An arginine stands out from a helix of the target, a DUF465 domain-containing protein from Pseudoalteromonas, offering a binder both a charged tip and a long aliphatic stem. All structures here are computed rather than measured, so every effect on binding is a prediction.

Target sequence: MTIGYENLVKELPEFESKICKLKARDQQFSKLLNDYNLLENRIAILKDRACTDDGALLTDLKKRSLTIKDRMYIMLKNA

Starting design, a 90-residue minibinder: DLLRFLRAFLKYAEKLAEKGYTVSITAEPKEVLPGYREWNLYARRGDEEPRPAAALNVLRENGRVVDVVLNFYEGGFPLDPEESEKELLQ

The two are predicted to dock like this:
């Protein structure tokens, strides 16, 4: 139930103002942020279960999360 | 709480329609990320391009709902999503 951009600000605190701005004004950024939050939610769910059988899925989710974070980082630098 | 989030999702659509937007909701959810199925609410004014206004995401594992996420897109809509979320979800 985390809302907004807290997860990304924890990773990129120097961009907090720009993150807030882009979330409000850029539809592509808002979609990327939503997907990032969904990935982080699922990663947290898997970690809470402490289940080793989910290793490949967890690795895939982390890769997707990093890819999205990198895309958002580029957008934030160019803002 | 799927029903609570679904109710909030639809209520937001009603609020946008009251403000004069033409709203639509995705008929068939799409698996955007592994396990999550996504319904989108779109809104437009007049002949403008529809814009995403909200997304409802449901994660299923082994046939059970294990996560429900409602996200509001700010995008210049007249409603404050954070205040609306508090009102809609109680």
């Amino acid at each position: 139930m985390t809302i907004g951009y807290e997860n990304l600000v924890k990773e990129l605190p120097e961009f907090e103002s720009k993150i807030c701005k882009l979330k409000a004004r850029d539809q592509q950024f808002s979609k990327l942020l939503n997907d990032y939050n969904l990935l982080e939610n699922r990663i947290a769910i898997l970690k809470d279960r402490a289940c080793t059988d989910d290793g490949a899925l967890l690795t895939d989710l982390k890769k997707r999360s990093l890819t999205i974070k990198d895309r958002m980082y580029i957008m934030l630098k160019n803002a | 709480d799927l029903l609570r989030f679904l109710r909030a999702f639809l209520k937001y659509a009603e609020k946008l329609a009251e403000k004069g937007y033409t709203v639509s909701i995705t008929a068939e959810p799409k698996e955007v990320l592994p396990g999550y199925r996504e319904w989108n609410l779109y809104a437009r004014r007049g002949d403008e391009e529809p814009r995403p206004a909200a997304a409802l995401n449901v994660l299923r594992e082994n046939g059970r709902v294990v996560d429900v996420v409602l996200n509001f897109y700010e995008g210049g809509f007249p409603l404050d999503p954070e205040e609306s979320e508090k009102e809609l979800l109680q």

The arginine is target R42. The binder rests a sheet against its helix, with Y36 and L59 packing against the arginine and E61 pairing with its charge. Each design is made from the baseline, the best design so far, and every substitution is in the binder.

Here's the takeaway for L59Y: predicted binding holds steady. On strand 4, tyrosine keeps leucine's packing against target R42 and adds a hydrogen bond to it. However, the arginine loses its bonds to binder E61 and the binder P34 backbone, so gain and loss may cancel. The baseline stays.

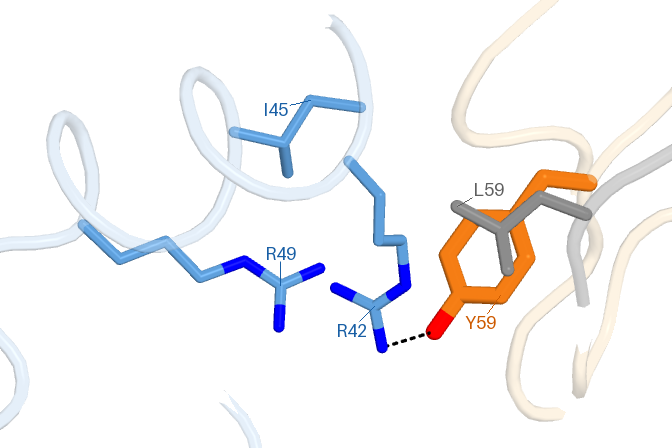
L59Y beside target R42, I45 and R49, with the old side chain gray, the new one orange and target residues blue. Dashes in these pictures mark polar contacts in a single prediction; the text follows the consensus of the predictions, so the two can differ.

Substitution set L33F+A55G+E74D; predicted standing against the baseline: underperforms it. Beforehand, L33 on strand 2 lies against target L38 and L39, A55 grazes target N34, and loop residue E74 pairs with target K23. The variant has no reliable placement. A bulky ring, a strand loosened by glycine or a shorter acid could each contribute.

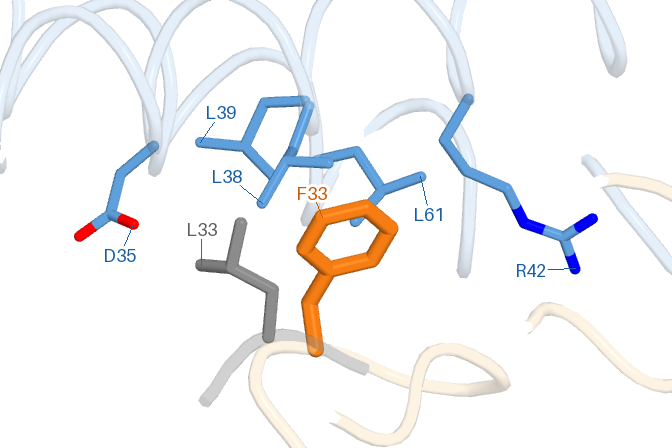
L33F with target D35, L38 and L39.

The predicted effect of E61D on binding is neutral. Glutamate on strand 4 forms salt bridges with target R42 and R49, while the shorter aspartate reaches only the latter. The bridge to target R42 therefore looks dispensable. The baseline keeps E61.

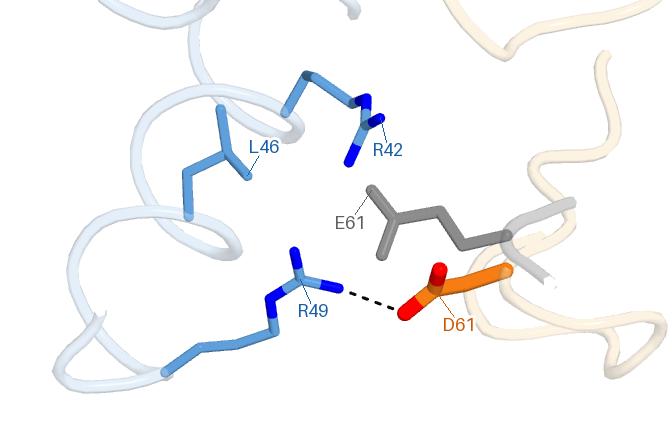
E61D near target R42, L46 and R49.

The takeaway for F5V+E61K+E85M is that predicted binding deteriorates. Helix residues F5 and E85 originally touch target M1 and I3, respectively, and the variant cannot be docked with confidence. Lysine at 61 would face target R42 and R49, making repulsion plausible, though its share cannot be separated from the others.

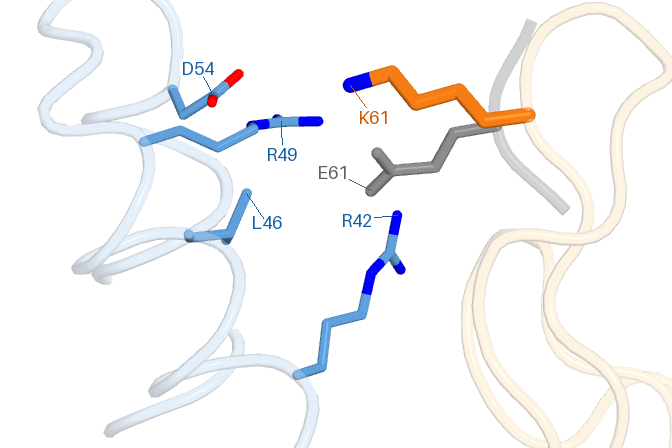
E61K laid onto the baseline pose, near target R42, R49 and D54.

Substitution E38D; predicted standing against the baseline: matches it. Glutamate on strand 3 hydrogen-bonds to target N34 but sits near the like charge of target D35, whereas aspartate makes no lasting contact. The binder shifts, gaining hydrogen bonds from Y42 to target K31 and from N71 to target N34 while losing some packing on target M1, R42 and I45. The trade appears even and is not kept.

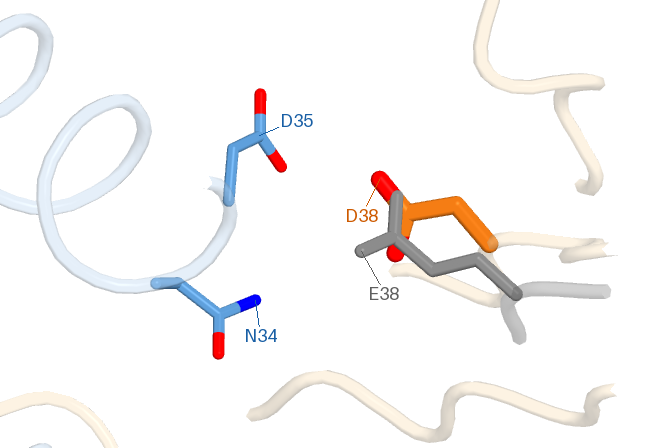
E38D beside target N34 and D35.

The effect of E74I on modeled binding is neutral. The loop gives up its salt bridge to target K23, and isoleucine only brushes target A24. Binder E38 also loses its hydrogen bond to target N34. Such polar contacts may be worth little when water competes for them. E74 stays.

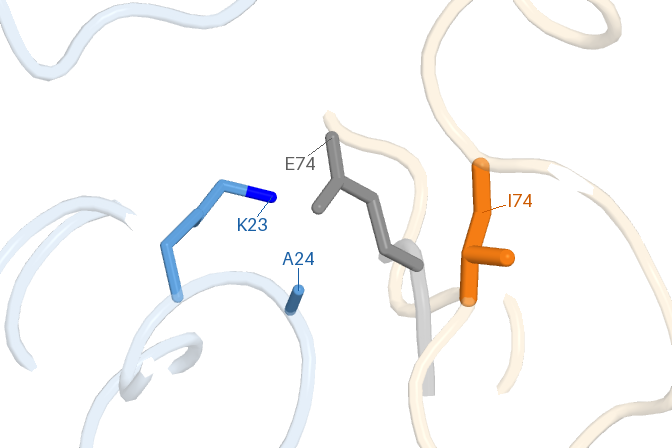
E74I beside target K23 and A24.

Here's the takeaway for V32H+N57I+E85V: predicted binding deteriorates sharply. In the baseline, V32 on strand 2 skims target D35, N57 on strand 4 meets target L38, and E85 touches target I3. No dependable complex emerges for the variant, so the contacts cannot show which substitution does the damage.

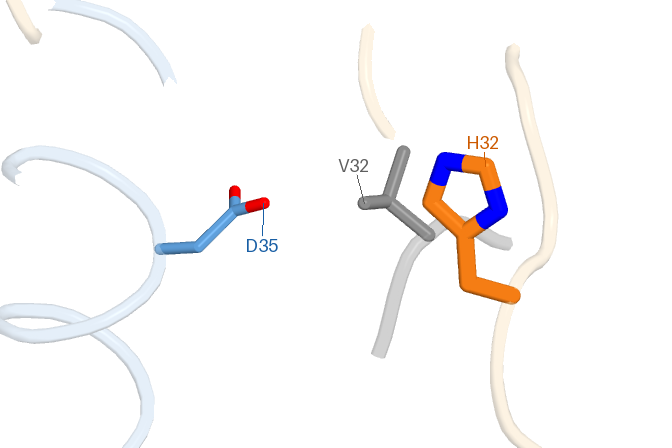
V32H laid onto the baseline pose, next to target D35.

Substitution set L59R+E74R+G75D; predicted standing: far below the baseline. The variant's placement is uncertain, but in the old pose the new arginines would confront target R42 and K23, both positive. Aspartate might also strain the loop where binder G75 makes a backbone hydrogen bond with target A24. None of these explanations is tested alone.

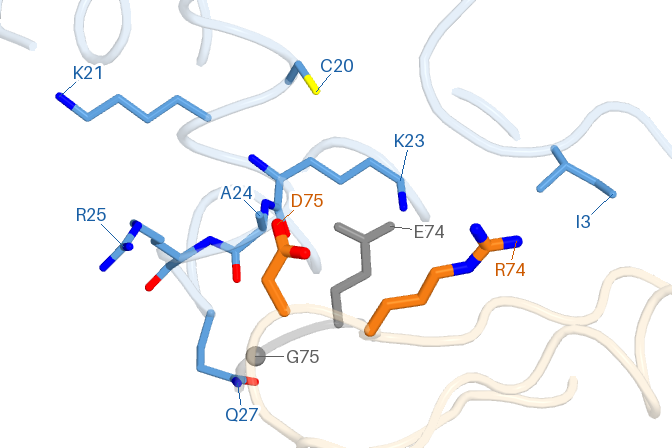
G75D and E74R laid onto the baseline pose, near target K23, A24, R25 and Q27.

The predicted effect of N57L on binding is negative. Asparagine sits against target L38, and with leucine the model no longer settles on a credible complex. A hydrophobic partner would seem to suit a target leucine, so the contacts leave this unexplained. The starting design remains the baseline.

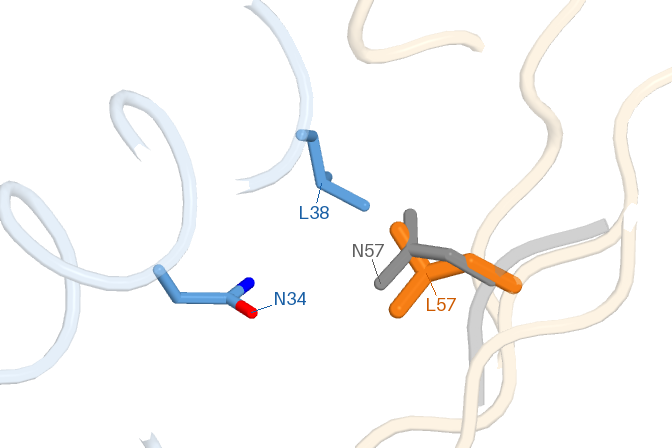
N57L with target N34 and L38.

For L33M+G75A+E85K, the takeaway is that predicted binding improves greatly. Flexible methionine keeps the contacts with target L38 and L39 and extends to target D35. Alanine preserves the backbone bond to target A24 and adds packing against target R25, D26 and Q27. Lysine touches target I3, as glutamate did.

Elsewhere, binder L70 and F72 close onto target I3, and binder N71 gains a hydrogen bond to target K23. Binder E38 loses both its bond to target N34 and its unfavorable closeness to target D35. A snugger overall fit probably explains the gain, though no single substitution can claim it. All three enter the new baseline.

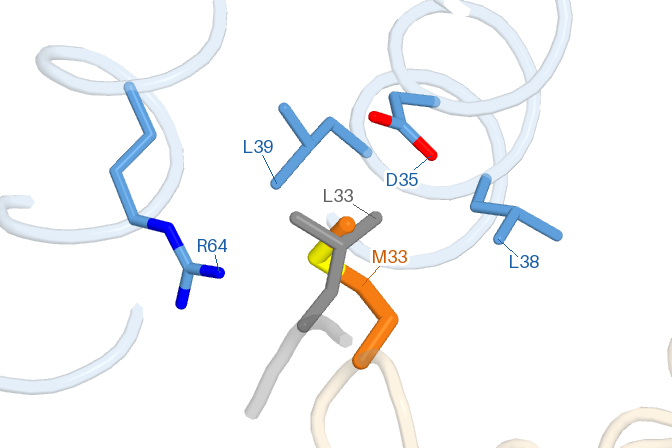
L33M among target D35, L38, L39 and R64.

Substitution set Y36F+F72E+E74W; predicted standing: far behind the new baseline. On strand 3, phenylalanine retains tyrosine's packing against target L38 and R42. On strand 5, F72 covers target I3 and bonds through its backbone to target K23 and S30, but glutamate merely grazes that lysine. Tryptophan keeps contact with target A24 without the salt bridge, and binder L70 also leaves target I3. Since E74I gives up that bridge at no apparent cost in the starting design, F72E is the likeliest cause, though it is not isolated.

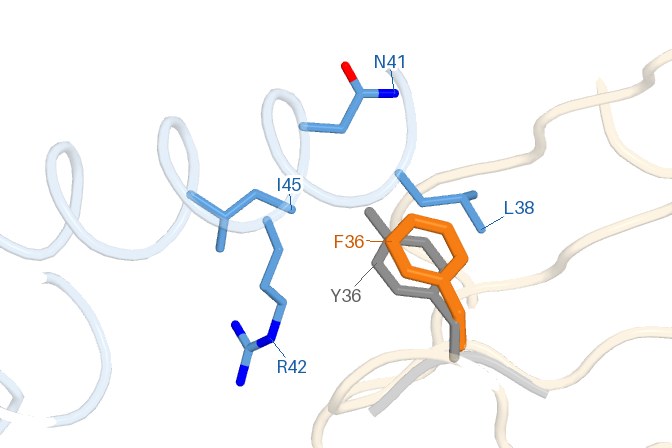
Y36F with target L38, N41, R42 and I45.

The predicted effect of L59Y on binding, in this baseline, is positive. Leucine touches only target R42, while the ring spans target R42 and I45. Binder V66 also gains contact with target I45, and binder F5 with target T2, although binder E61 again loses its bridge to target R42. The same substitution is neutral in the starting design, suggesting that the intervening changes position the ring for broader packing. Y59 joins the baseline.

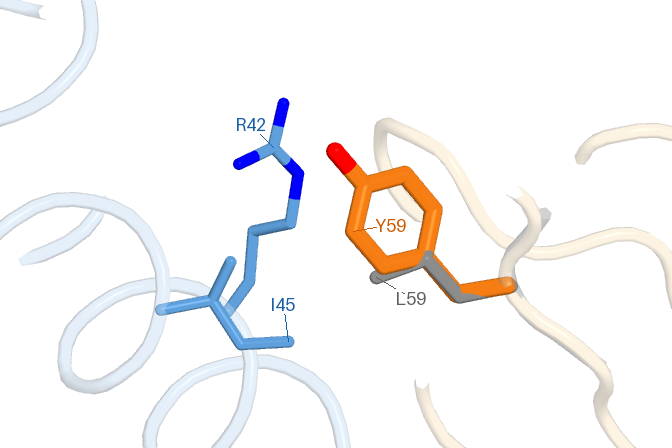
L59Y beside target R42 and I45.

Here's the takeaway for N57Y+N71L+F77S: predicted binding deteriorates severely, and no trustworthy pose remains. Tyrosine may crowd target L38, where N57 fits. Leucine on strand 5 cannot reproduce the side-chain hydrogen bonds from N71 to target K23 and S30. Loop residue F77 has no stable target contact, but could support the binder's own fold.

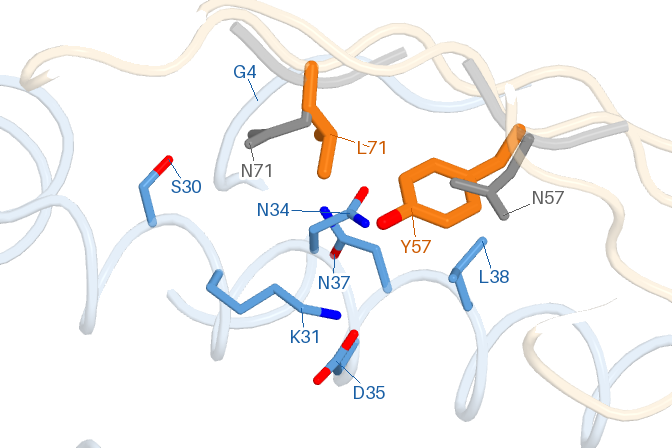
N71L and N57Y laid onto the baseline pose, near target S30, N34 and L38.

Substitution L70R; predicted standing against the baseline: underperforms it by a wide margin. Leucine on strand 5 pairs backbone to backbone with target T2 and nestles against target I3. Arginine holds neither contact, while binder F5 releases target M1 and T2 and binder V66 releases target I45. A long, charged side chain apparently unseats the target's N-terminal segment.

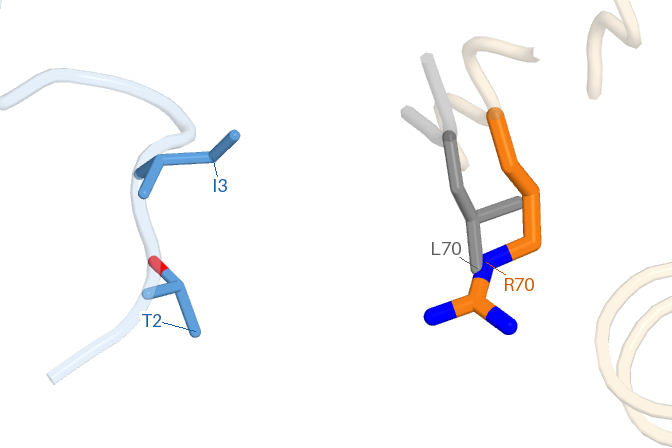
L70R beside target T2 and I3.

The expected effect of M33D+Y36E+Y73T on binding is strongly negative. M33 and Y36 together cover the patch around target L38, and Y73 on strand 5 lies across target S30 and K31. The variant yields no convincing complex. Burying acids against leucines, close to target D35, is probably costly, and threonine offers less surface than a ring.

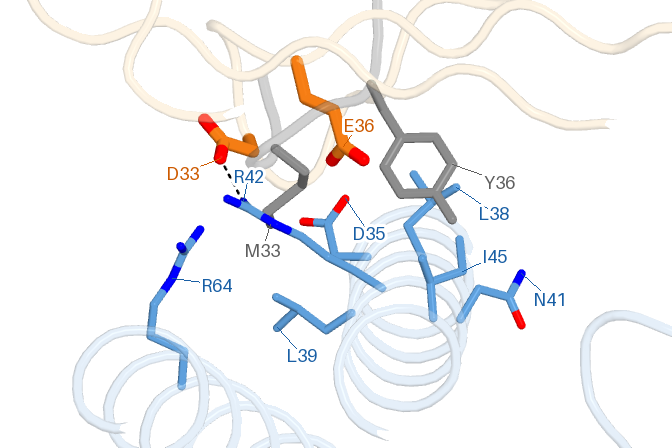
M33D and Y36E with target D35, L38, L39 and R42.

The takeaway for N71Y is that modeled binding deteriorates. Asparagine hydrogen-bonds to target K23 and S30 and touches target N34. Tyrosine still bonds to the serine and contacts the same residues, but loses the bond to the lysine. Binder R51 gains contact with target Q27, yet F5 slips off target T2, and D67 loses its bond to the target M1 backbone and its packing on target N41. The ring seems to fit locally at the expense of contacts farther away.

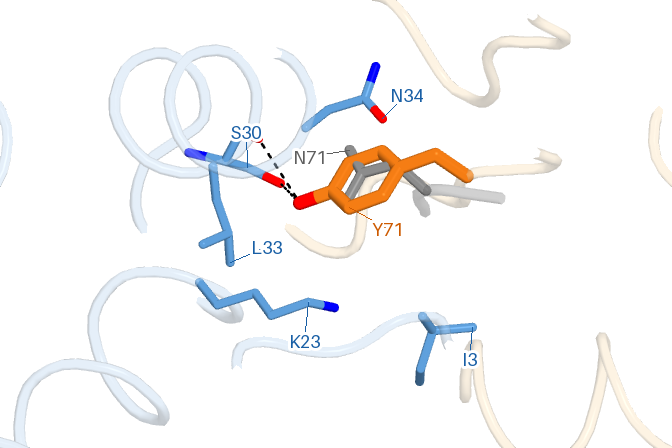
N71Y among target K23, S30 and N34.

Substitution set L70F+E74I+E82Q; predicted standing: far short of the baseline. Phenylalanine loses leucine's backbone bond to target T2 and its packing on target I3. Isoleucine drops the salt bridge to target K23, and position 82 on helix 2 has no persistent contact either way. Binder V68 and F72 come away from target M1 and I3, and new hydrogen bonds to target Q27 and N34 evidently do not compensate. The resemblance to L70R points toward L70F without proving it.

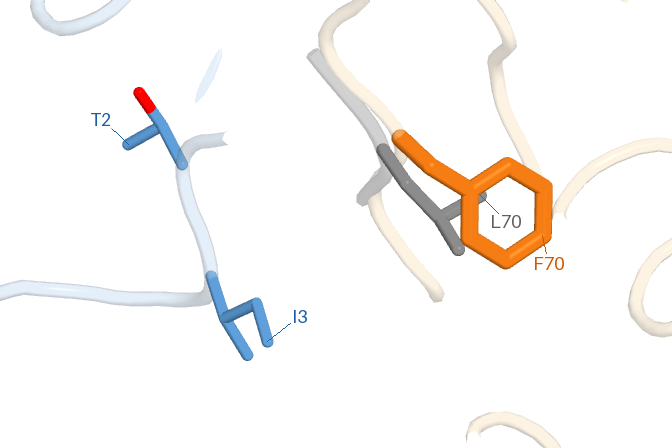
L70F beside target T2 and I3.

The best design overall carries L33M+L59Y+G75A+E85K. It is predicted to bind far better than the start, and its interface is modeled with confidence.

Final sequence: DLLRFLRAFLKYAEKLAEKGYTVSITAEPKEVMPGYREWNLYARRGDEEPRPAAALNVYRENGRVVDVVLNFYEAGFPLDPEESKKELLQ

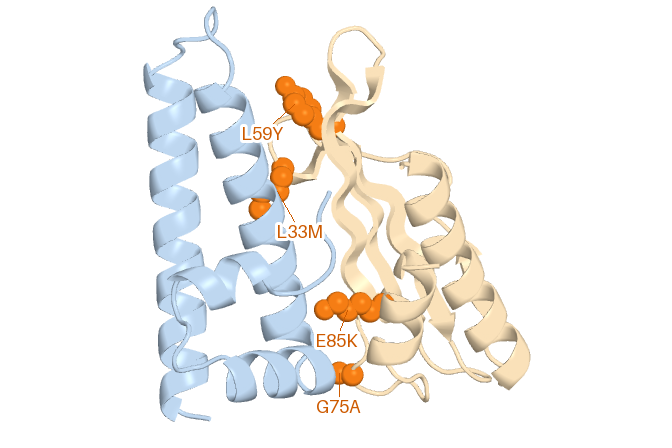
The whole final complex, target pale blue and binder pale orange, with side chains that differ from the start as orange spheres.

The predictions favor a binder that holds the target's N-terminal segment and helical face together. On strand 5, V68 and L70 pair with the backbone of target T2, while L70 and F72 cover target I3. Leucine is preferred at 70, and compact, polar asparagine at 71, where it reaches target K23 and S30. Around target L38, the favored arrangement is methionine at 33, an aromatic ring at 36 and asparagine at 57. Tyrosine at 59 helps when it can span target R42 and I45. An acid at 61 suits target R49, and alanine at 75 fits beside target A24, although the evidence for A75, M33 and K85 is shared.

The models argue directly against arginine at 70, tyrosine at 71 and leucine at 57. Less directly, they disfavor acids over target I3 or L38 and positive charges facing target K23, R42 or R49. Individual salt bridges appear negotiable, while close packing and backbone pairing are the features to preserve.